# A Minibinder for a DddA-like Deaminase

The target is a DddA-like double-stranded DNA deaminase toxin from Pseudonocardiaceae, or possibly one domain of it. Its binding site spans helices and loops, mixing hydrophobic side chains with charged ones.

Target sequence: MGYRAKLDNPWPYGRPLQGWRLGDTGEQGDQELASGTTLTSGQIDPAYTAAVQRARELGLARGGFVPDIARHIEIKQASTMSAGETRSIVIGKDPCGIDPVTNVSCHRFLRYFLPPDATLIVYGPQGEPYRYEGKRTS

Starting binder, 67 residues: QTMKQKIRIHPNEFLKTLSKKDQKDVAKLEKEDPDLAEFFRVSVVAHYNPKMRALLIREGWRSADPH

Predicted starting complex, target first:
């Protein structure tokens, strides 16, 4: 796949993470994704604003503090999704907290940022899928 | 090698800067969702402890920088 072949493996230390949103059949979408609080224009990334808002709703952002994972691609994506949505993305690293294992990690806590019945599938640079599901409603 | 140094989490120093309502809400979170409370405490330490932050970046936190 062309966009996966463009992602470094391993991703260079200190380089802001990149990824792409994928279509329903695995095709690369137009939306390039990047970690951080701002777009390349310098404006605040609306996806970051959404992640901060979700962190506040969860009680994780208080007194001017915002958790650092709100800048991560997978957390920003989860925070922009609609209830019941399925979305796939590819990013230049595995979700944080898989290797090495960390308690403060996207892998452990991404599901809290997803709306109900939403599914986010995150592909790492080697093609490994990681599936995250929001709270199921019955 | 994995990090052998024990990093102490000191959430009480940051918690003292919060409003009384926020402190009460954090205590409530500890009871109702210990996993999210742990996430909050460790996130605070990682944010305010430069040594911990640097280690997390090296170990795969992808951007403590804006991008």
């Amino acid at each position: 796949m062309g966009y996966r072949a463009k992602l470094d493996n391993p991703w260079p230390y200190g380089r802001p993470l990149q990824g792409w949103r994928l279509g329903d059949t695995g095709e690369q979408g137009d939306q390039e994704l990047a970690s951080g609080t701002t777009l390349t224009s310098g404006q605040i990334d609306p996806a970051y604003t959404a992640a901060v808002q979700r962190a506040r709703e969860l009680g994780l952002a208080r007194g001017g503090f915002v958790p650092d994972i709100a800048r991560h691609i997978e957390i920003k994506q989860a925070s922009t999704m609609s209830a019941g949505e399925t979305r796939s993305i590819v990013i230049g690293k595995d979700p944080c907290g898989i290797d090495p294992v960390t308690n403060v990690s996207c892998h452990r806590f991404l599901r809290y940022f997803l709306p109900p019945d939403a599914t986010l599938i995150v592909y790492g640079p080697q093609g490994e899928p990681y599936r995250y599901e929001g709270k199921r409603t019955s | 090698q994995t990090m052998k140094q024990k990093i102490r989490i000191h959430p009480n120093e940051f918690l003292k800067t919060l409003s009384k309502k926020d402190q009460k809400d954090v205590a409530k979170l500890e009871k109702e969702d210990p996993d999210l409370a742990e996430f909050f405490r460790v996130s605070v330490v990682a944010h305010y402890n430069p040594k911990m932050r640097a280690l997390l970046i090296r170990e795969g936190w992808r951007s403590a920088d804006p991008h």

The binder's third helix lies against target Leu60, Phe65, Val104 and Phe109. Each candidate mutates the current lead, the best design so far, beginning with this one. All structures and outcomes are inferred from computer predictions, and none is measured.

## The central helix and its charged flanks

Binder Asp33 grazes target Tyr112, while binder Arg62 contacts target Leu17, Lys93 and Asp94 and pairs with Glu74. Do tryptophan in place of Asp33 and lysine in place of Arg62 push affinity up or down? Sharply down, the prediction says. No reliable pose emerges, and either loop mutation could be responsible.

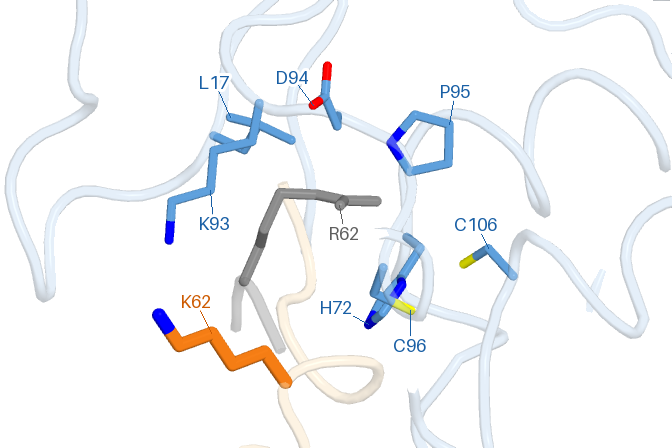
Lysine (orange) in place of binder Arg62 (gray), overlaid on the earlier pose, with target Leu17, Lys93 and Asp94 (blue). Dashes in these pictures mark polar contacts in a single prediction; the text follows the consensus of the predictions, so the two can differ.

Binder Asp22, in the second helix, forms a salt bridge with target Arg62, and Glu59, in the fourth, rests on target Pro100. What happens with isoleucine in place of Asp22 and lysine in place of Glu59? Predicted binding decreases. The binder's placement becomes uncertain, perhaps partly because isoleucine cannot pair with a charge.

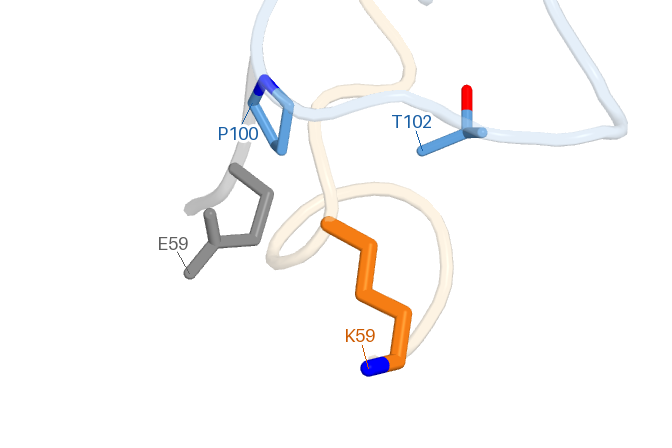
Lysine in place of Glu59, overlaid on the earlier pose, with target Pro100 and Thr102.

Binder Ser43, in the central third helix, sits against target Phe65 and Pro67. Is asparagine in its place likely to reinforce the interaction? No, it is predicted to undermine it. No dependable pose results, suggesting that this spot has little room for a larger polar side chain.

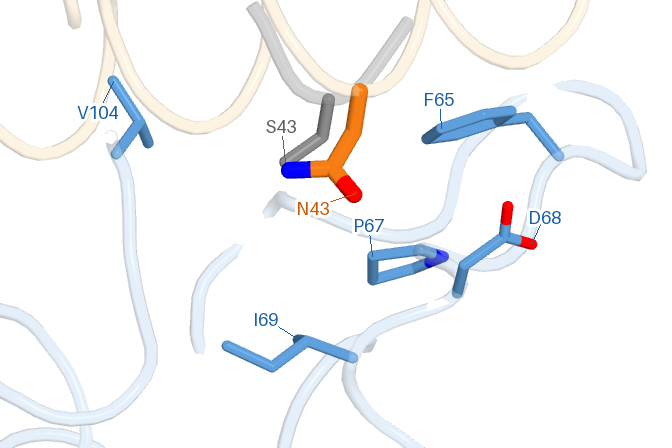
Asparagine in place of Ser43, with target Phe65, Pro67 and Asp68.

On the central helix, Leu36 nestles among target Leu60, Phe109 and Tyr112. Would tryptophan in place of Leu36, with alanine in place of Asp22, the partner of target Arg62, make binding weaker or stronger? Weaker, by prediction. The pose is unresolved; crowding and a lost salt bridge are both plausible causes.

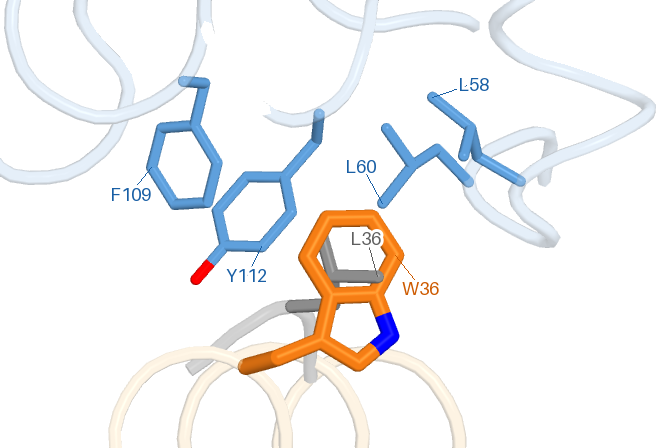
Tryptophan in place of Leu36, with target Leu60, Phe109 and Tyr112.

Glu38 of the central helix hydrogen-bonds to target Asn103 and pairs with Arg108, while Ala64 in the binder's tail brushes target Arg71. Which way do tryptophan in place of Glu38 and leucine in place of Ala64 move affinity? Down, as modelled. No clear pose appears. A bulky ring may suit those polar neighbors poorly, though the effects cannot be separated.

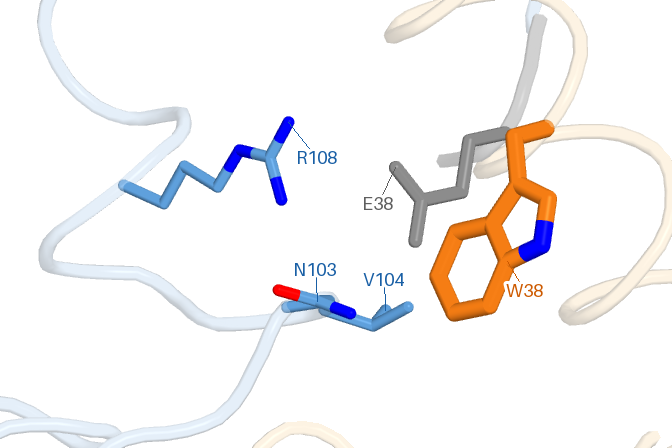
Tryptophan in place of Glu38, with target Asn103, Val104 and Arg108.

Asp35 of the central helix pairs with target Arg108 and leans on Phe109, and binder Ser43 meets target Phe65 and Pro67. What follows from asparagine in place of Asp35 and lysine in place of Ser43? Computed binding falls steeply. There is no trustworthy pose, possibly because one mutation removes a salt bridge while the other forces a long, charged chain against a hydrophobic surface.

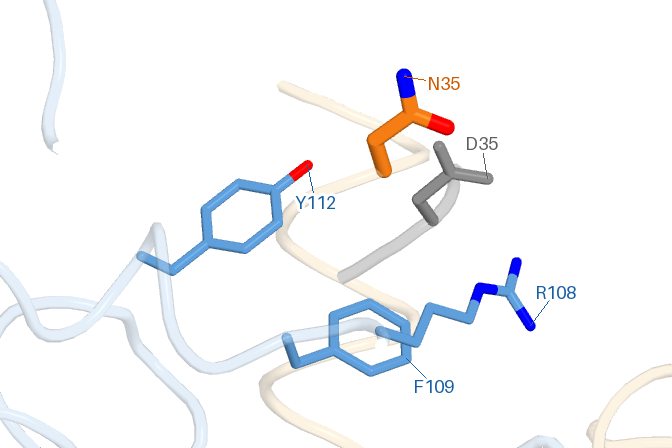
Asparagine in place of Asp35, overlaid on the earlier pose, with target Arg108 and Phe109.

## The tail and the rim of the site

Asp65 in the binder's tail only skims target Arg71. Does leucine in its place strengthen the interaction? No, the prediction is about the same, and the current lead stays. Leucine also just skims Arg71, so the chemistry here may matter little. Binder Glu38 loses its hydrogen bond to target Asn103 at no apparent cost.

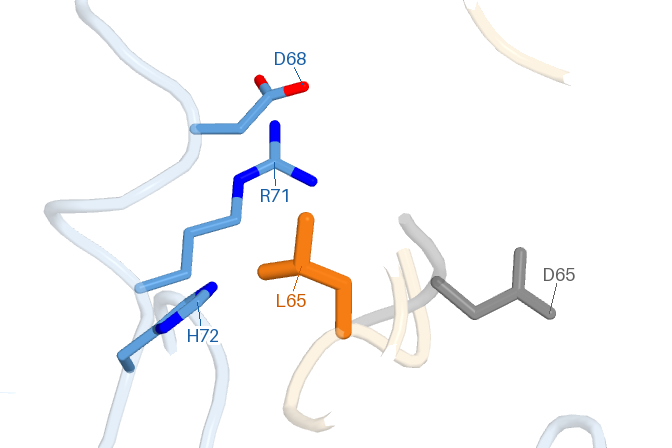
Leucine in place of Asp65, with the old binder overlaid on the new pose, near target Arg71.

Binder Glu38 reaches target Asn103 and Arg108 in the current lead. Would aspartate in its place bind more weakly or more strongly? More weakly, we expect, and the pose becomes uncertain. Since the charge is unchanged, shorter reach or aspartate's poorer fit in helices may be responsible.

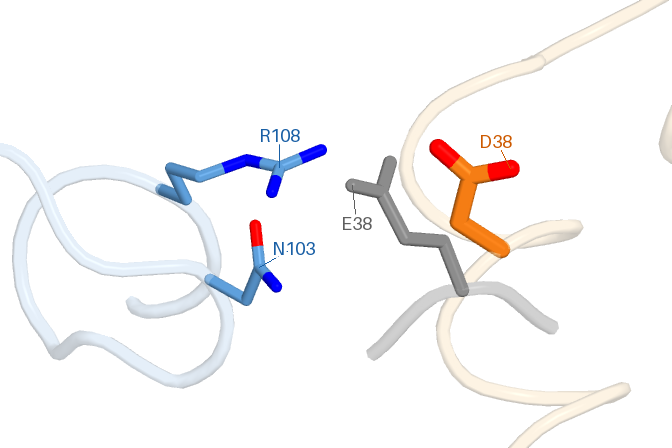
Aspartate in place of Glu38, with target Asn103 and Arg108.

Trp61 in the binder's tail lies against target Asp68, Ile69 and Val104, hydrogen-bonding to the Val104 backbone. Does phenylalanine in its place raise or lower affinity? Neither, the prediction suggests, so it is not kept. Phenylalanine meets target Ile69, Cys96 and Val104, implying that a smaller ring can serve without that hydrogen bond.

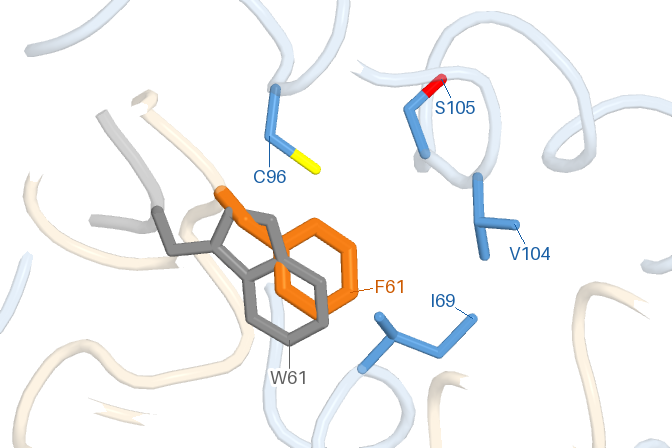
Phenylalanine in place of Trp61, with the old binder overlaid on the new pose, near target Ile69, Cys96 and Val104.

Leu29, in the binder's second helix, just reaches target Leu58 and Gly59. What happens with methionine in its place? Predicted binding increases, and this candidate becomes the current lead. Methionine touches the same residues just as lightly, so local contacts do not explain the gain. Elsewhere, binder Arg62 picks up target His72 and Cys96, while binder Glu38, Glu59 and Trp61 shed contacts.

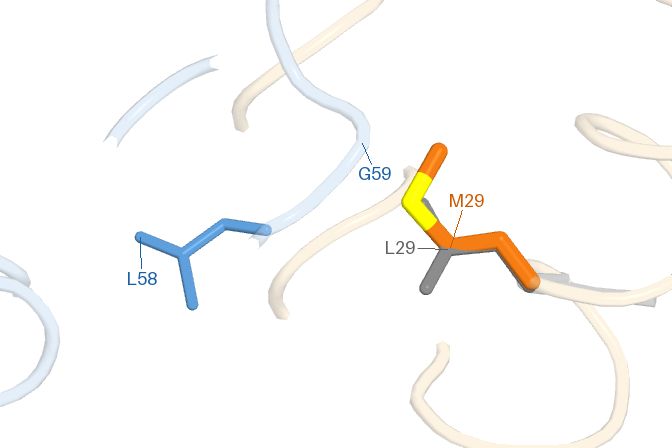
Methionine in place of Leu29, with target Leu58 and Gly59.

## The hydrophobic face and neighboring loops

On the central helix, Phe40 presses against target Leu60, Arg62 and Phe65, and Glu38 now rests on target Val104. Are valine in place of Phe40 and aspartate in place of Glu38 likely to reinforce the interaction? No, they are predicted to undermine it badly. No convincing pose remains. Aspartate is already unfavorable alone, and losing the ring probably adds a gap in the packing.

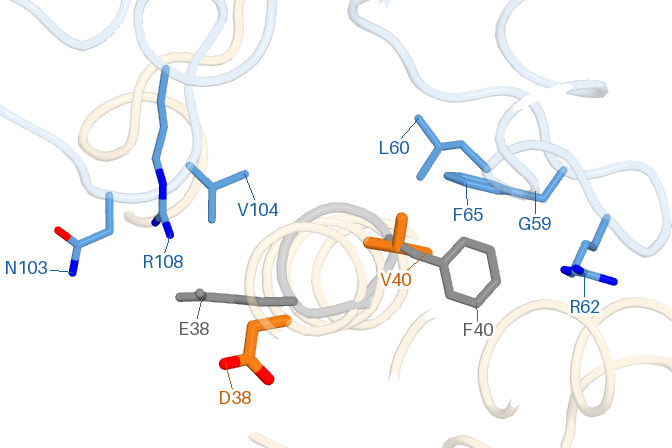
Valine in place of Phe40 and aspartate in place of Glu38, overlaid on the earlier pose, with target Leu60, Phe65 and Val104.

Binder Asp33 grazes target Tyr112, and binder Glu38 meets target Val104. Would tyrosine in place of Asp33 and arginine in place of Glu38 make binding weaker or stronger? Far weaker, as computed. The binder adopts a different pose, with tyrosine against target Leu58 and Tyr112 and arginine hardly reaching Asn103. Reversing a charge near target Arg108 may outweigh the new packing.

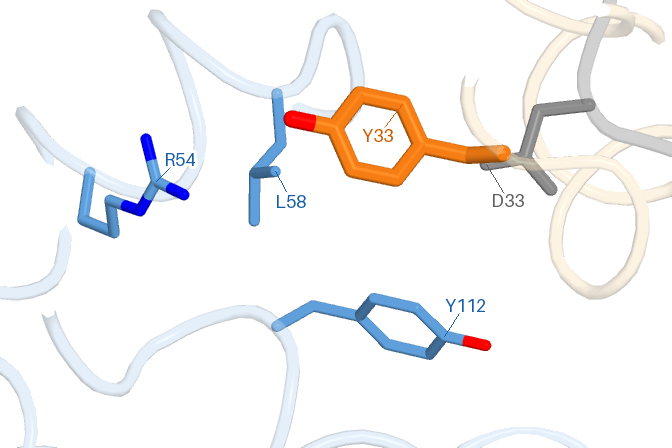
Tyrosine in place of Asp33, with target Arg54, Leu58 and Tyr112.

Binder Arg62 contacts target His72 and Cys96 and pairs with Glu74, while binder Ala64 brushes target Asp68 and Arg71. Do methionine in place of Arg62 and lysine in place of Ala64 send affinity up or down? Up, by prediction, and both are carried forward. The pose shifts: methionine skims target Thr102 and Val104, and lysine has no lasting partner. Binder Lys4 and the Trp61 backbone gain hydrogen bonds to target Asn103, so the benefit may come from repositioning.

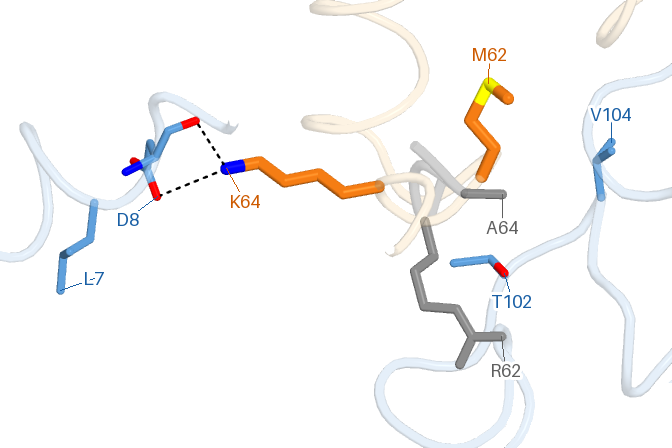
Methionine in place of Arg62 and lysine in place of Ala64, with the old binder overlaid on the new pose, near target Thr102 and Val104.

Binder Lys64 has no stable contact with the target. What does glutamine in its place do? Modelled binding stays put, and lysine remains. Glutamine finds no partner either, suggesting that the positive charge here is dispensable.

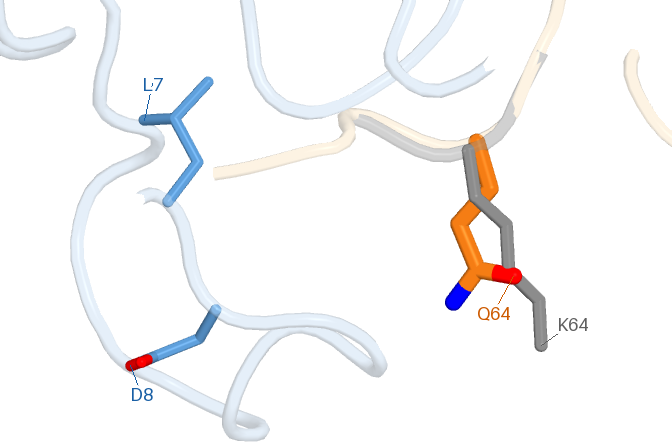
Glutamine in place of Lys64, with target Leu7 and Asp8.

Binder Leu36 sits among target Leu60, Phe109 and Tyr112, and Pro66 in the tail grazes target Lys93. Will valine in place of Leu36 and leucine in place of Pro66 reinforce the interaction? No, it is expected to weaken. Valine keeps target Leu60 and Phe109 but misses Tyr112, and the new leucine makes no regular contact. Valine may be too short for this patch, though its effect is not isolated.

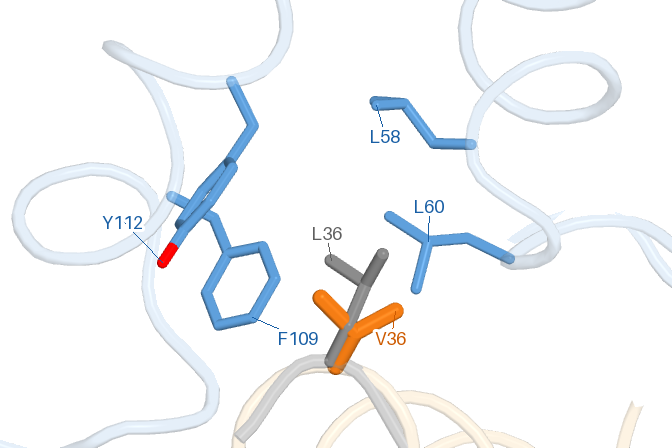
Valine in place of Leu36, with target Leu60, Phe109 and Tyr112.

Arg53, in the binder's fourth helix, forms a salt bridge with target Asp68, while binder Met62 skims target Thr102 and Val104. Would methionine in place of Arg53 and alanine in place of Met62 loosen or tighten binding? Loosen it greatly, the prediction says. In a shifted pose, Met53 lands on target Phe65, Ala62 hardly touches the target, and binder Phe14 and Leu18 lose their packing. The missing salt bridge may help hold the binder in register.

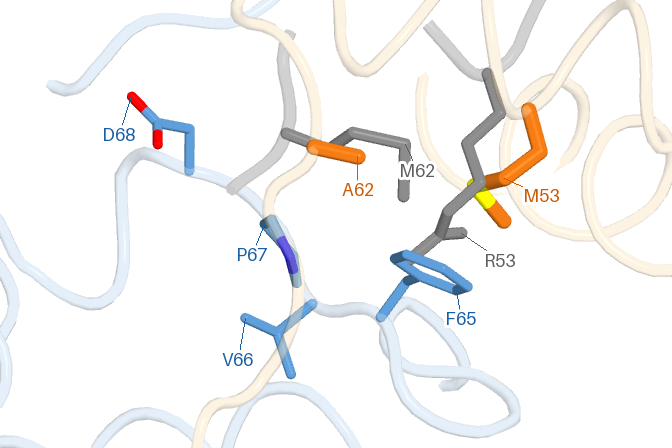
Methionine in place of Arg53 and alanine in place of Met62, with the old binder overlaid on the new pose, near target Phe65 and Asp68.

Pro11, in the binder's first helix, has no consistent target contact, and binder Pro66 grazes target Lys93. Which way do phenylalanine in place of Pro11 and asparagine in place of Pro66 push affinity? Up, as modelled, making this the current lead. Neither new residue holds a target contact, but binder Asp33 and His47 gain hydrogen bonds to target Tyr112 and Asp68, respectively, while binder Lys4 loses its hydrogen bond and Glu38 its salt bridge. Removing prolines may let the backbone settle differently.

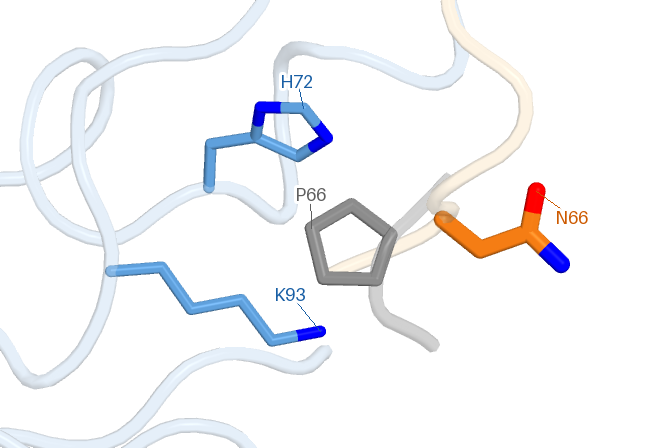
Asparagine in place of Pro66, with target His72 and Lys93.

Binder Phe40 lies against target Leu60, Arg62 and Phe65, and binder Arg53 pairs with target Asp68. What happens with glycine in place of Phe40 and leucine in place of Arg53? Predicted binding drops sharply. The pose changes, with glycine scarcely reaching target Leu60 and leucine resting on Phe65. Losing the ring, the salt bridge or both probably removes an anchor.

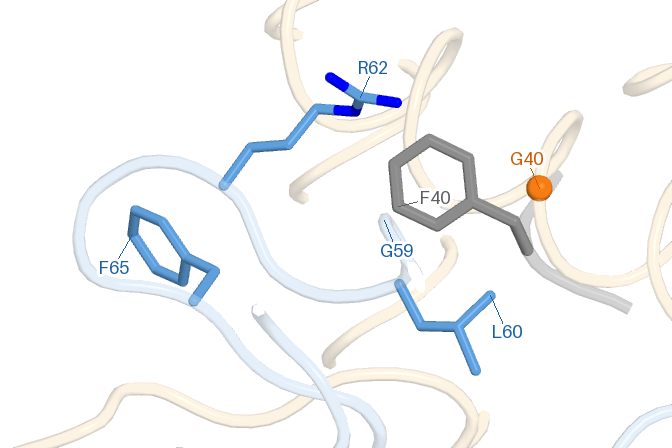
Glycine in place of Phe40, with target Leu60, Arg62 and Phe65.

## The interface as a whole

The best design carries phenylalanine in place of Pro11, methionine in place of both Leu29 and Arg62, lysine in place of Ala64 and asparagine in place of Pro66. It is predicted to bind far better than the start, with a confidently modelled interface.

Final sequence: QTMKQKIRIHFNEFLKTLSKKDQKDVAKMEKEDPDLAEFFRVSVVAHYNPKMRALLIREGWMSKDNH

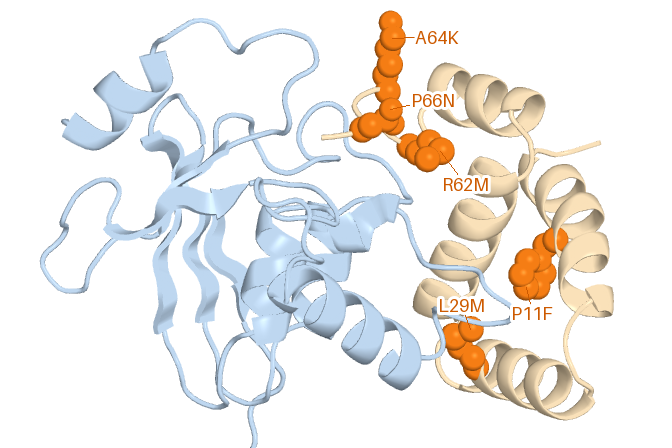
The final complex, with the target pale blue, the binder pale orange and side chains that differ from the start as orange spheres.

The predictions favor a central helix whose hydrophobic Leu36, Phe39, Phe40, Val42 and Val44 cover target Leu60, Phe65, Ile69, Val104 and Phe109. Around them, charges are matched: binder Asp22 and Asp25 with target Arg62, binder Asp35 with target Arg108, and binder Arg53 with target Asp68. Single mutations support a small serine at binder position 43 and glutamate over aspartate at 38; the case for the other positions rests on contacts and paired mutations.

The modelled gains come from the binder's periphery: methionine at 29 and, in pairs, new side chains at 62 and 64 and replacements for the prolines at 11 and 66. The predictions favor exploring those edges while avoiding large aromatics at 33, resized hydrophobic residues on the central helix, and the loss of the charge pairs that flank it.